Reshaping a nanobody against a DUF424 protein

The surface this nanobody covers is a patch of strands bordered by a loop and a short helix, with greasy side chains in the middle and polar ones around the rim. It belongs to a DUF424 domain-containing protein from Methanomicrobiaceae. All structures and effects on binding described here come from computer models, and none has been checked by experiment.

The target sequence is: MYLKIHRIPGTGGIVAVCDRDLLNRTLRHGEMEICVSETFYGTGEAGRDEVVKALKSAGNINLIGKQAVSVAIECGVLAEGAYILIDGVPHAQIYQA

The starting nanobody is: QVQLQESGGGLVQAGGSLRLSCAASGRTDSINNIGWFRQAPGKEREFVATVWLLQHIKVYADFVKGRFTLSRDNAKNMVYLQMNSLKPEDTAVYYCGARNPYDNEYDVDAMDYWGQGTQVTVSS

This is the structural model for those sequences.
Amino acid sequence: MYLKIHRIPGTGGIVAVCDRDLLNRTLRHGEMEICVSETFYGTGEAGRDEVVKALKSAGNINLIGKQAVSVAIECGVLAEGAYILIDGVPHAQIYQA
Amino acid sequence: QVQLQESGGGLVQAGGSLRLSCAASGRTDSINNIGWFRQAPGKEREFVATVWLLQHIKVYADFVKGRFTLSRDNAKNMVYLQMNSLKPEDTAVYYCGARNPYDNEYDVDAMDYWGQGTQVTVSS
């Protein structure tokens, strides 16, 4: 999985995680295109334990891919079934108030 | 190579609303997000809100949550900041800024392009 931490002053930041095979792909959701870009998800590969650690300390979370969503459900930051499908790909956003 | 121009500032009573606009022109394919910052007299410029252009993701500073809303007009390369329930503490020059796609920092020093700023004054 790719993992990127966006540090934004005055916020909880964003932890972005995507599956390895999705990076640089464009997915369609109705008339909108969703780009799984390196500028958001990064190019730094991370193992499951590193991803779990980042997810549990995150203020905001953005996930795309079956593996990324599964890890988030398994570690308890995402409720089971609390994701959508974009072009058949699981996607979830968790933005804290 | 990218030009940013703010508009929509002015004088408003506390509790009032303003809508700021940021027009982007030039080589806008060289940037990945557009954000709003503000600078009060005697203070450092601080982050307000940003939008990732290709991912359509919006993030707000904790202090403005619920009062300010970002929106876009993709056809016009415009980003808007709707500011509601304004307080005297919101008095500042508001700047739009844009950054290159490969940086993960969102502070003042990470912006590649700045607008000239628009004054917002909130009287009590």
């Amino acid at each position: 999985m790719y993992l990127k931490i966006h540090r934004i002053p005055g916020t909880g930041g964003i932890v972005a995680v995507c599956d390895r095979d999705l990076l640089n792909r464009t997915l369609r959701h109705g008339e909108m295109e969703i780009c799984v870009s390196e500028t958001f998800y990064g190019t730094g590969e991370a193992g499951r334990d590193e991803v779990v650690k980042a997810l549990k300390s995150a203020g905001n979370i953005n996930l795309i891919g079956k593996q990324a969503v599964s890890v988030a459900i398994e570690c308890g930051v995402l409720a089971e079934g609390a994701y959508i499908l974009i072009d058949g790909v699981p996607h979830a956003q968790i933005y804290q108030a | 190579q990218v030009q940013l121009q703010e508009s929509g500032g002015g004088l408003v009573q506390a509790g009032g609303s303003l809508r700021l606009s940021c027009a982007a022109s030039g080589r806008t394919d060289s940037i990945n997000n557009i954000g709003w910052f503000r600078q009060a007299p005697g203070k450092e410029r601080e982050f307000v809100a940003t939008v990732w252009l290709l991912q359509h993701i919006k993030v707000y500073a904790d202090f403005v949550k619920g009062r300010f809303t970002l929106s876009r007009d993709n056809a016009k390369n415009m980003v808007y900041l709707q500011m509601n329930s304004l307080k005297p503490e919101d008095t500042a020059v508001y700047y739009c800024g844009a950054r290159n796609p490969y940086d993960n920092e969102y502070d003042v020093d990470a912006m590649d392009y700045w607008g000239q700023g628009t004054q917002v004054t909130v009287s009590s």

Residues are numbered sequentially along each chain, with no antibody numbering scheme. Every change is in the nanobody, and each mutant is built on and compared with the current lead, initially the starting design.

What happens with Q to R at position 55 and I to Y at position 57 in CDR2, plus D to P at position 103 in CDR3? Computed binding goes down sharply, and the model cannot place the nanobody reliably. Before, Q55 hydrogen bonds to target S37, I57 touches target N62, and both rest on target F40, while D103 has no steady partner. Larger side chains may crowd F40, or proline may distort CDR3, but the effects cannot be separated.

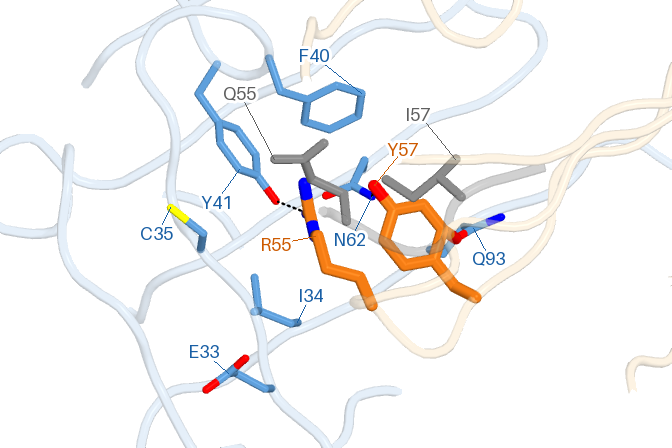
Q to R at position 55 and I to Y at position 57 near target F40 and N62, with old side chains gray, new ones orange and target residues blue. Each close-up shows one of several predicted models, with close polar atoms joined by dashes; the text counts only contacts that most of the models share.

How about P to V at position 101 with Y to F at position 106, both in CDR3? Computed binding holds about level, so the lead stays. Position 101 only grazes target T39 either way. F106 keeps the ring's contact with target I8 but loses those with target H6, including a hydrogen bond. Meanwhile, the N104 backbone gains a bond to target K4, and Y102 leaves target T39. The hydroxyl at 106 seems dispensable in this combination.

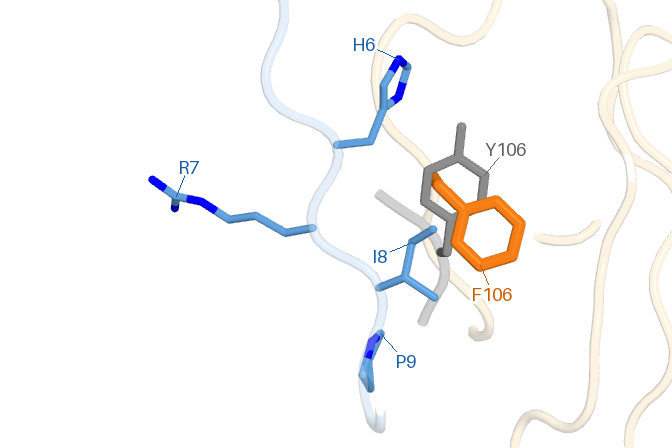
Y to F at position 106 beside target H6 and I8.

Does N to S at position 104 in CDR3 matter? Computed binding is essentially unchanged, and the lead stands. N104 lies against target K4, whereas the shorter serine has no lasting contact, suggesting that this touch contributes little.

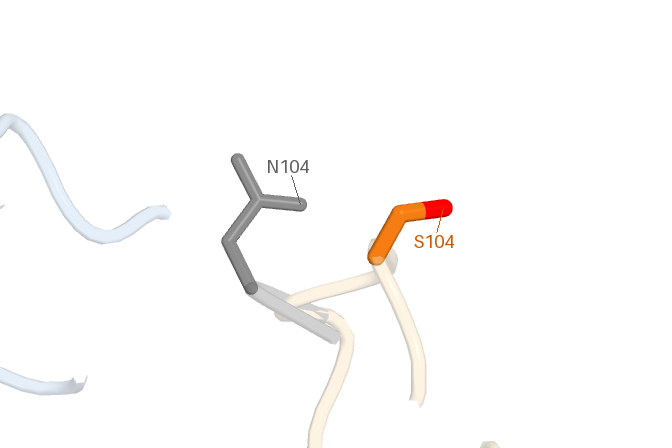
N to S at position 104, with no target residue near enough to show.

What does V to I at position 59 in CDR2 do? Computed binding goes up, and this mutant becomes the current lead. Isoleucine keeps valine's contacts with target I8, T11 and I14 and also reaches target Y95, so its extra carbon plausibly fills this largely greasy spot better. Over in CDR3, N104 gains a backbone hydrogen bond with target R7.

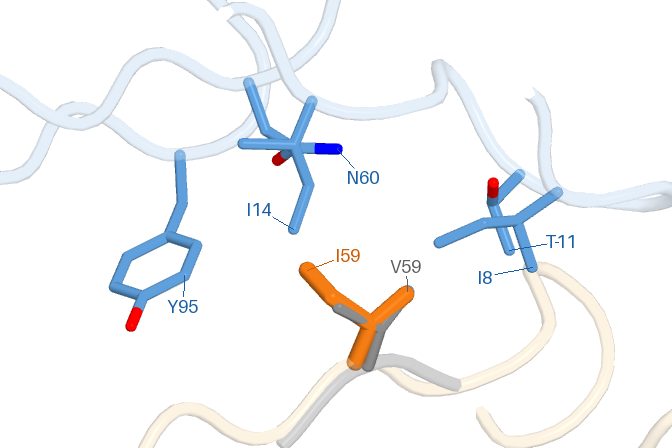
V to I at position 59 among target I8, T11, I14 and Y95.

And W to V at position 52 in CDR2? Computed binding goes down steeply, with no dependable placement for the nanobody. The broad tryptophan ring spans target H6, I8, I14 and F40. Valine is also hydrophobic but probably far too small to bridge them.

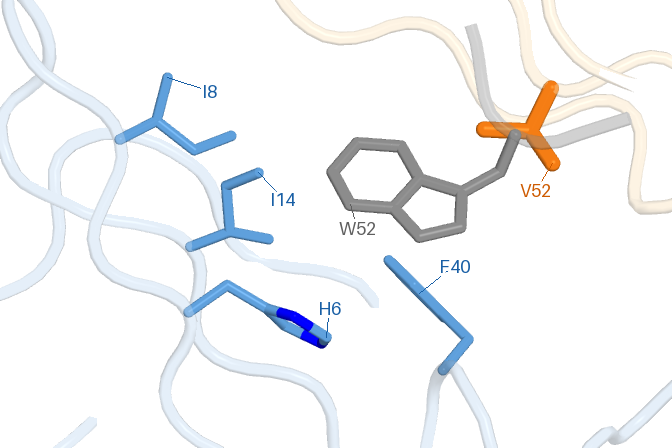
W to V at position 52 facing target H6, I8, I14 and F40.

What follows from I to S at position 57, I to M at position 59 and, in CDR3, D to M at position 107? Computed binding goes far down, and the model settles on no clear complex. In the lead, I57 rests on target F40, I59 sits by target I8 and I14, and D107 touches target P9. A small serine and a flexible methionine may loosen the CDR2 packing, though no one change can be blamed.

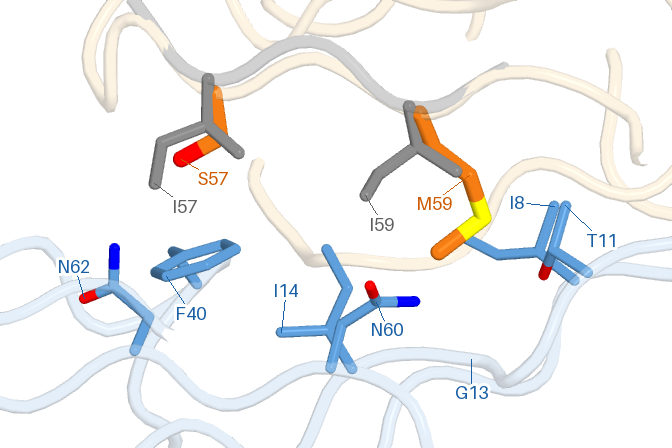
I to S at position 57 and I to M at position 59 near target I8, I14 and F40.

What if W to V at position 52 comes with I to V at position 59 and, in CDR3, E to Y at position 105? Again computed binding goes down heavily, leaving the arrangement uncertain. Both valines shrink side chains that cover target I8 and I14, and tyrosine removes the charge behind E105's salt bridge with target R7. The change at 52 does comparable damage alone, so little can be learned about the others.

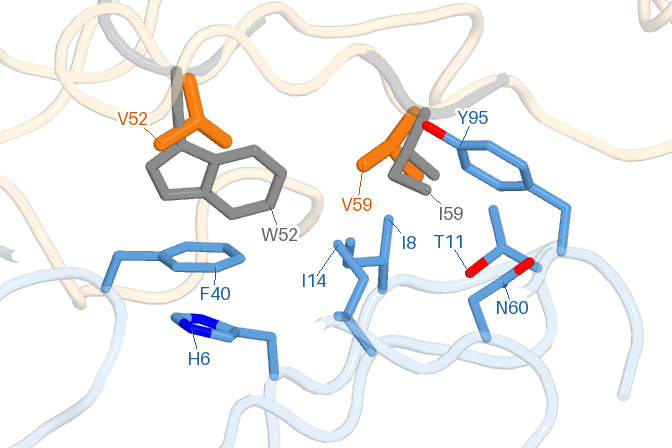
W to V at position 52 and I to V at position 59 around target I8, I14 and F40.

How does K to G at position 58 in CDR2 fare? Computed binding goes up by a large margin, giving a new lead. Lysine only brushes target Y95, and glycine has no steady contact. The surroundings shift, though: I57 reaches target Y95, and framework F47 moves from target T11 to P9. Hydrogen bonds from H56 to target E33 and from framework D62 to target G10 disappear, and R99 approaches the like-charged target K4. These contacts do not explain the gain; shedding the long, charged side chain may let the loop settle differently.

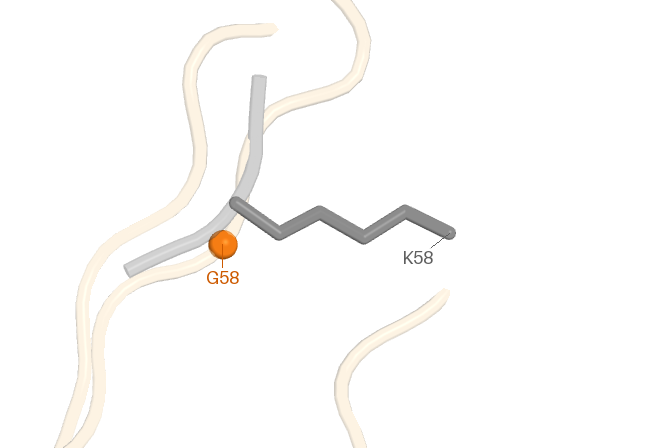
K to G at position 58, with no target residue within drawing range.

What comes of W to Y at position 52 together with Y to T at position 102 in CDR3? Computed binding goes down a long way, and no trustworthy complex emerges. Tyrosine offers a smaller, more polar ring to the patch around target I8, I14 and F40. Threonine replaces a ring that hydrogen bonds to target E38 and lies against target T39. Either loss could matter.

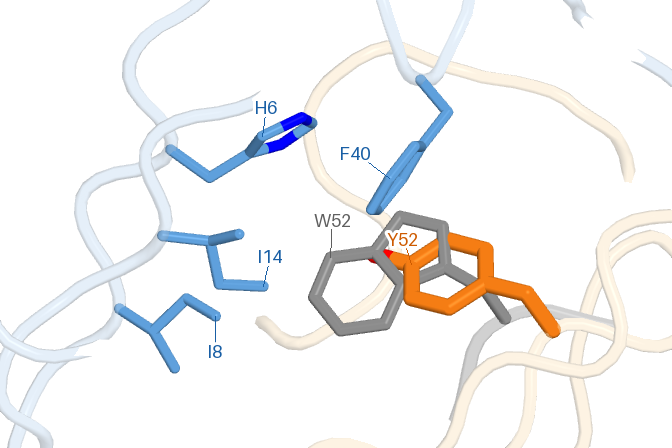
W to Y at position 52 opposite target H6, I8, I14 and F40.

What about I to V at position 59 with Y to T at position 102? Computed binding goes down sharply. V59 keeps target I8 and I14 but lets go of T11 and Y95, while T102 gives up target E38 and T39. I57 also leaves target Y95. New hydrogen bonds from L54 and H56 to the backbone of target C35 and E33 apparently cannot make up for the lost packing.

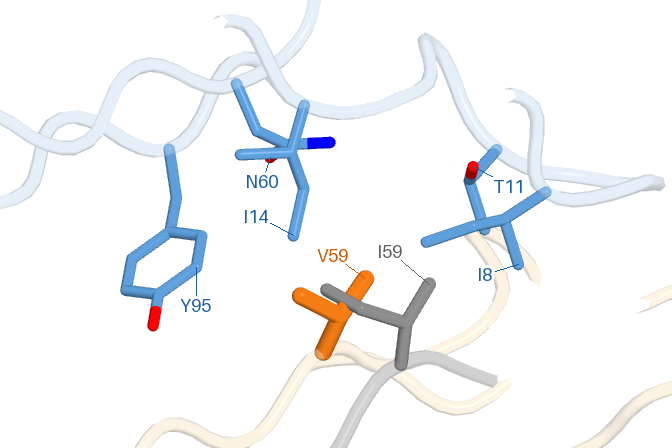
I to V at position 59 next to target I8, T11, I14 and Y95.

Where do I to Q at position 57, Y to T at position 102 and N to L at position 104 take the design? Computed binding goes up, and all three changes enter the lead. Glutamine keeps the contact with target F40, trades target Y95 for I14, and hydrogen bonds to target N62 and Q93. Its carbon stem and amide tip seem suited to this border between greasy and polar surface. L54 and H56 also bond to the backbone of target C35 and E33. In CDR3, T102 merely skims target T39, and L104 loses asparagine's bonds to the backbone of target I5 and R7. Q57 is a plausible source of the gain, but it is not tested alone.

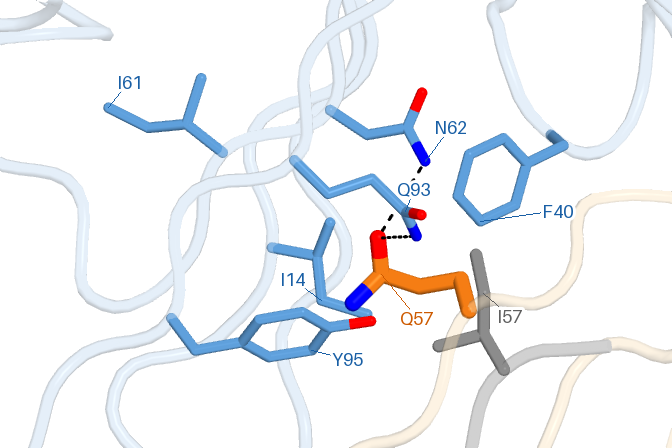
I to Q at position 57 among target I14, F40, N62 and Q93.

What is the effect of G to N at position 58 with I to V at position 59? Computed binding goes up, and the pair is carried forward. N58 makes only glancing contact with target N60, in place of glycine's with target Y95. V59 retains target I8, T11 and I14 but drops G13 and N60, and Q57 loses its bond to target Q93. The contacts offer no explanation. Since isoleucine does better at 59 in the starting design, the preferred size probably depends on the neighbors.

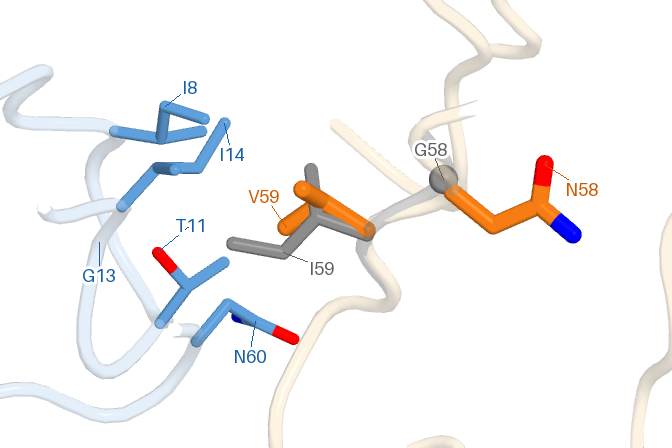
G to N at position 58 and I to V at position 59 near target I8, I14 and N60.

How do D to T at position 103 and Y to W at position 106 play out? Computed binding goes down, so the lead is kept. By now D103 forms a salt bridge with target K4, which neutral threonine cannot maintain. W106 touches target I8 just as tyrosine does, and a new contact between L104 and target T39 does not appear to compensate.

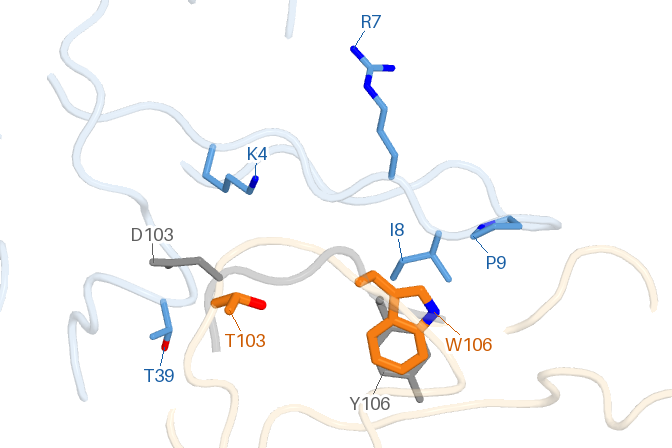
D to T at position 103 and Y to W at position 106 near target K4 and I8.

And D to I at position 103 alone? Computed binding goes down drastically, and the nanobody's position becomes uncertain. Isoleucine has no charge to pair with target K4, and its branched, greasy side chain is probably a poor fit beside that lysine.

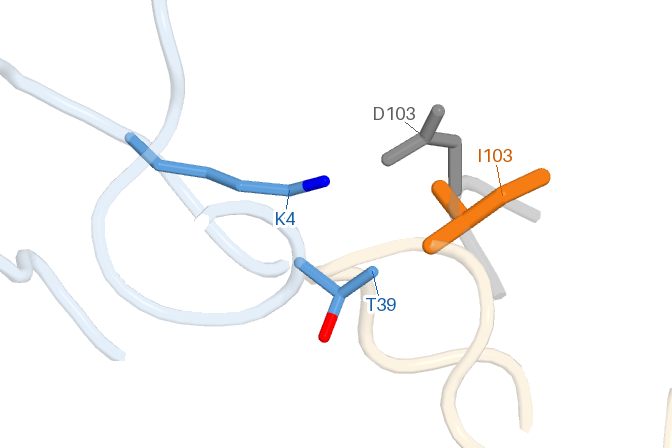
D to I at position 103 near target K4 and T39.

What happens in CDR2 with H to N at position 56, Q to I at position 57 and N to K at position 58? Computed binding goes far down. H56 rests on target M32 and hydrogen bonds to target E33 and Q93, and asparagine keeps none of this. I57 still touches target F40 and N62 but cannot supply the amide's hydrogen bond. The K58 backbone gains a bond to target Y95, yet L54 parts from target C35, Q55 from target Q93 and D103 from target K4. The changes seem to unsettle the wider interface.

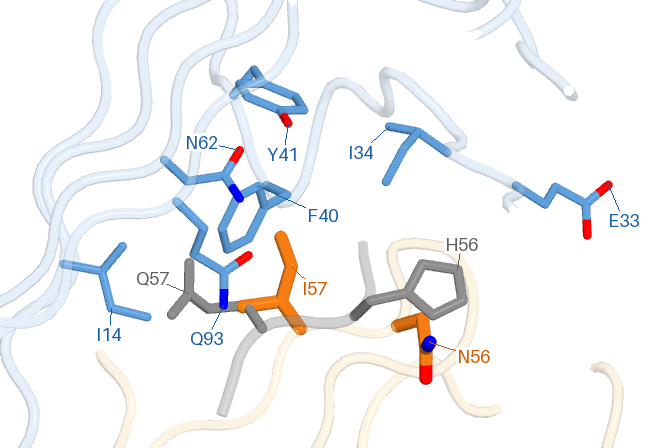
H to N at position 56 and Q to I at position 57 beside target E33, F40, N62 and Q93.

What about N to T at position 32 in CDR1, H to T at position 56 and D to H at position 103? Computed binding goes down steeply, with no reliable model of the complex. N32 hardly reaches target T39, so the likelier causes are losing the H56 ring beside target M32 and the D103 charge beside target K4.

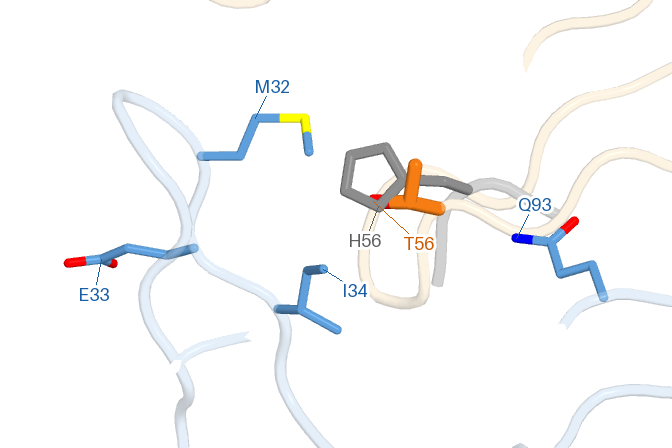
H to T at position 56 next to target M32, E33 and Q93.

How does the design respond to Q to I at position 57, N to K at position 58 and T to Y at position 102? Computed binding goes down greatly, and the model finds no convincing fit. N58 and T102 have only faint contacts, but replacing Q57 removes its hydrogen bond to target N62. The returning lysine may also hurt, given the earlier gain from removing it.

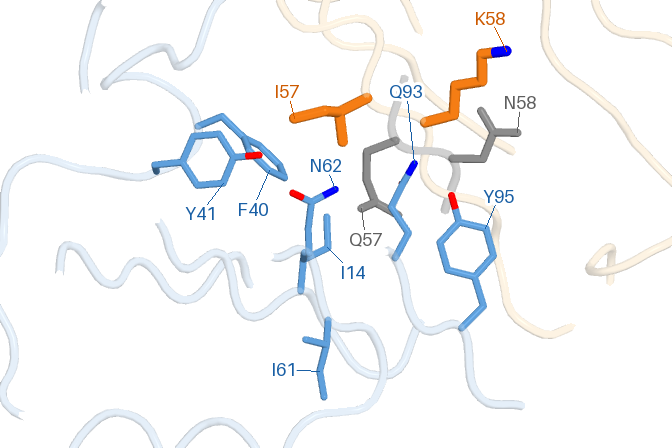
Q to I at position 57 and N to K at position 58 near target I14, F40, N62 and Y95.

What does D to S at position 103 do? Computed binding goes down by a wide margin. Serine makes no steady contact, the salt bridge with target K4 vanishes, and Q57 slips off target I14. Being small and polar is apparently not enough, which points to the negative charge.

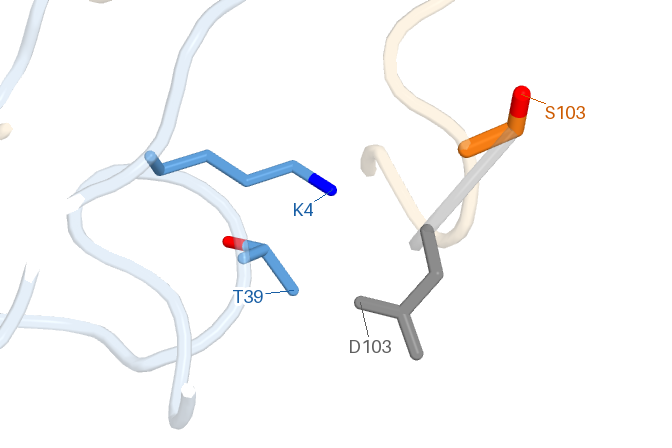
D to S at position 103 near target K4 and T39.

And Y to W at position 106 by itself? Computed binding goes down, and the lead stays. The bigger ring still touches target I8 without finding new partners, while D103 loses its salt bridge with target K4. The added bulk may nudge CDR3 out of position.

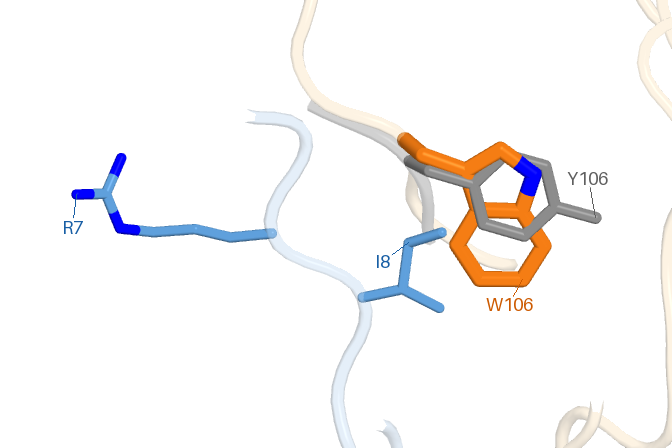
Y to W at position 106 beside target R7 and I8.

The best design overall carries Q57, N58, T102 and L104, with position 59 back at its original valine. Its computed binding is far above the starting design's, and its interface is modeled with confidence.

Its sequence is: QVQLQESGGGLVQAGGSLRLSCAASGRTDSINNIGWFRQAPGKEREFVATVWLLQHQNVYADFVKGRFTLSRDNAKNMVYLQMNSLKPEDTAVYYCGARNPTDLEYDVDAMDYWGQGTQVTVSS

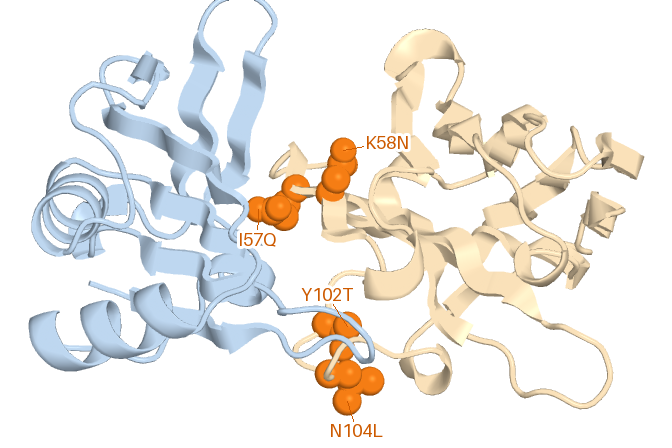
The final complex, with the target pale blue, the nanobody pale orange and side chains that differ from the start as orange spheres.

For this target, the predictions favor a broad hydrophobic ring at nanobody position 52, where tryptophan covers target I8, I14 and F40. Valine or isoleucine at 59 complements it, depending on the neighbors, while F47 and a tyrosine-sized ring at 106 also cover target I8.

Around that center, the models favor hydrogen bonding from CDR2: the L54 backbone to target C35, Q55 to target S37, H56 to the backbone of target E33, and Q57 to target N62, though these positions are never changed singly. Position 58 does well with glycine or asparagine, and position 103 prefers aspartate facing target K4. The predictions argue against shrinking W52, putting lysine at 58, removing the charge at 103 or enlarging 106 to tryptophan.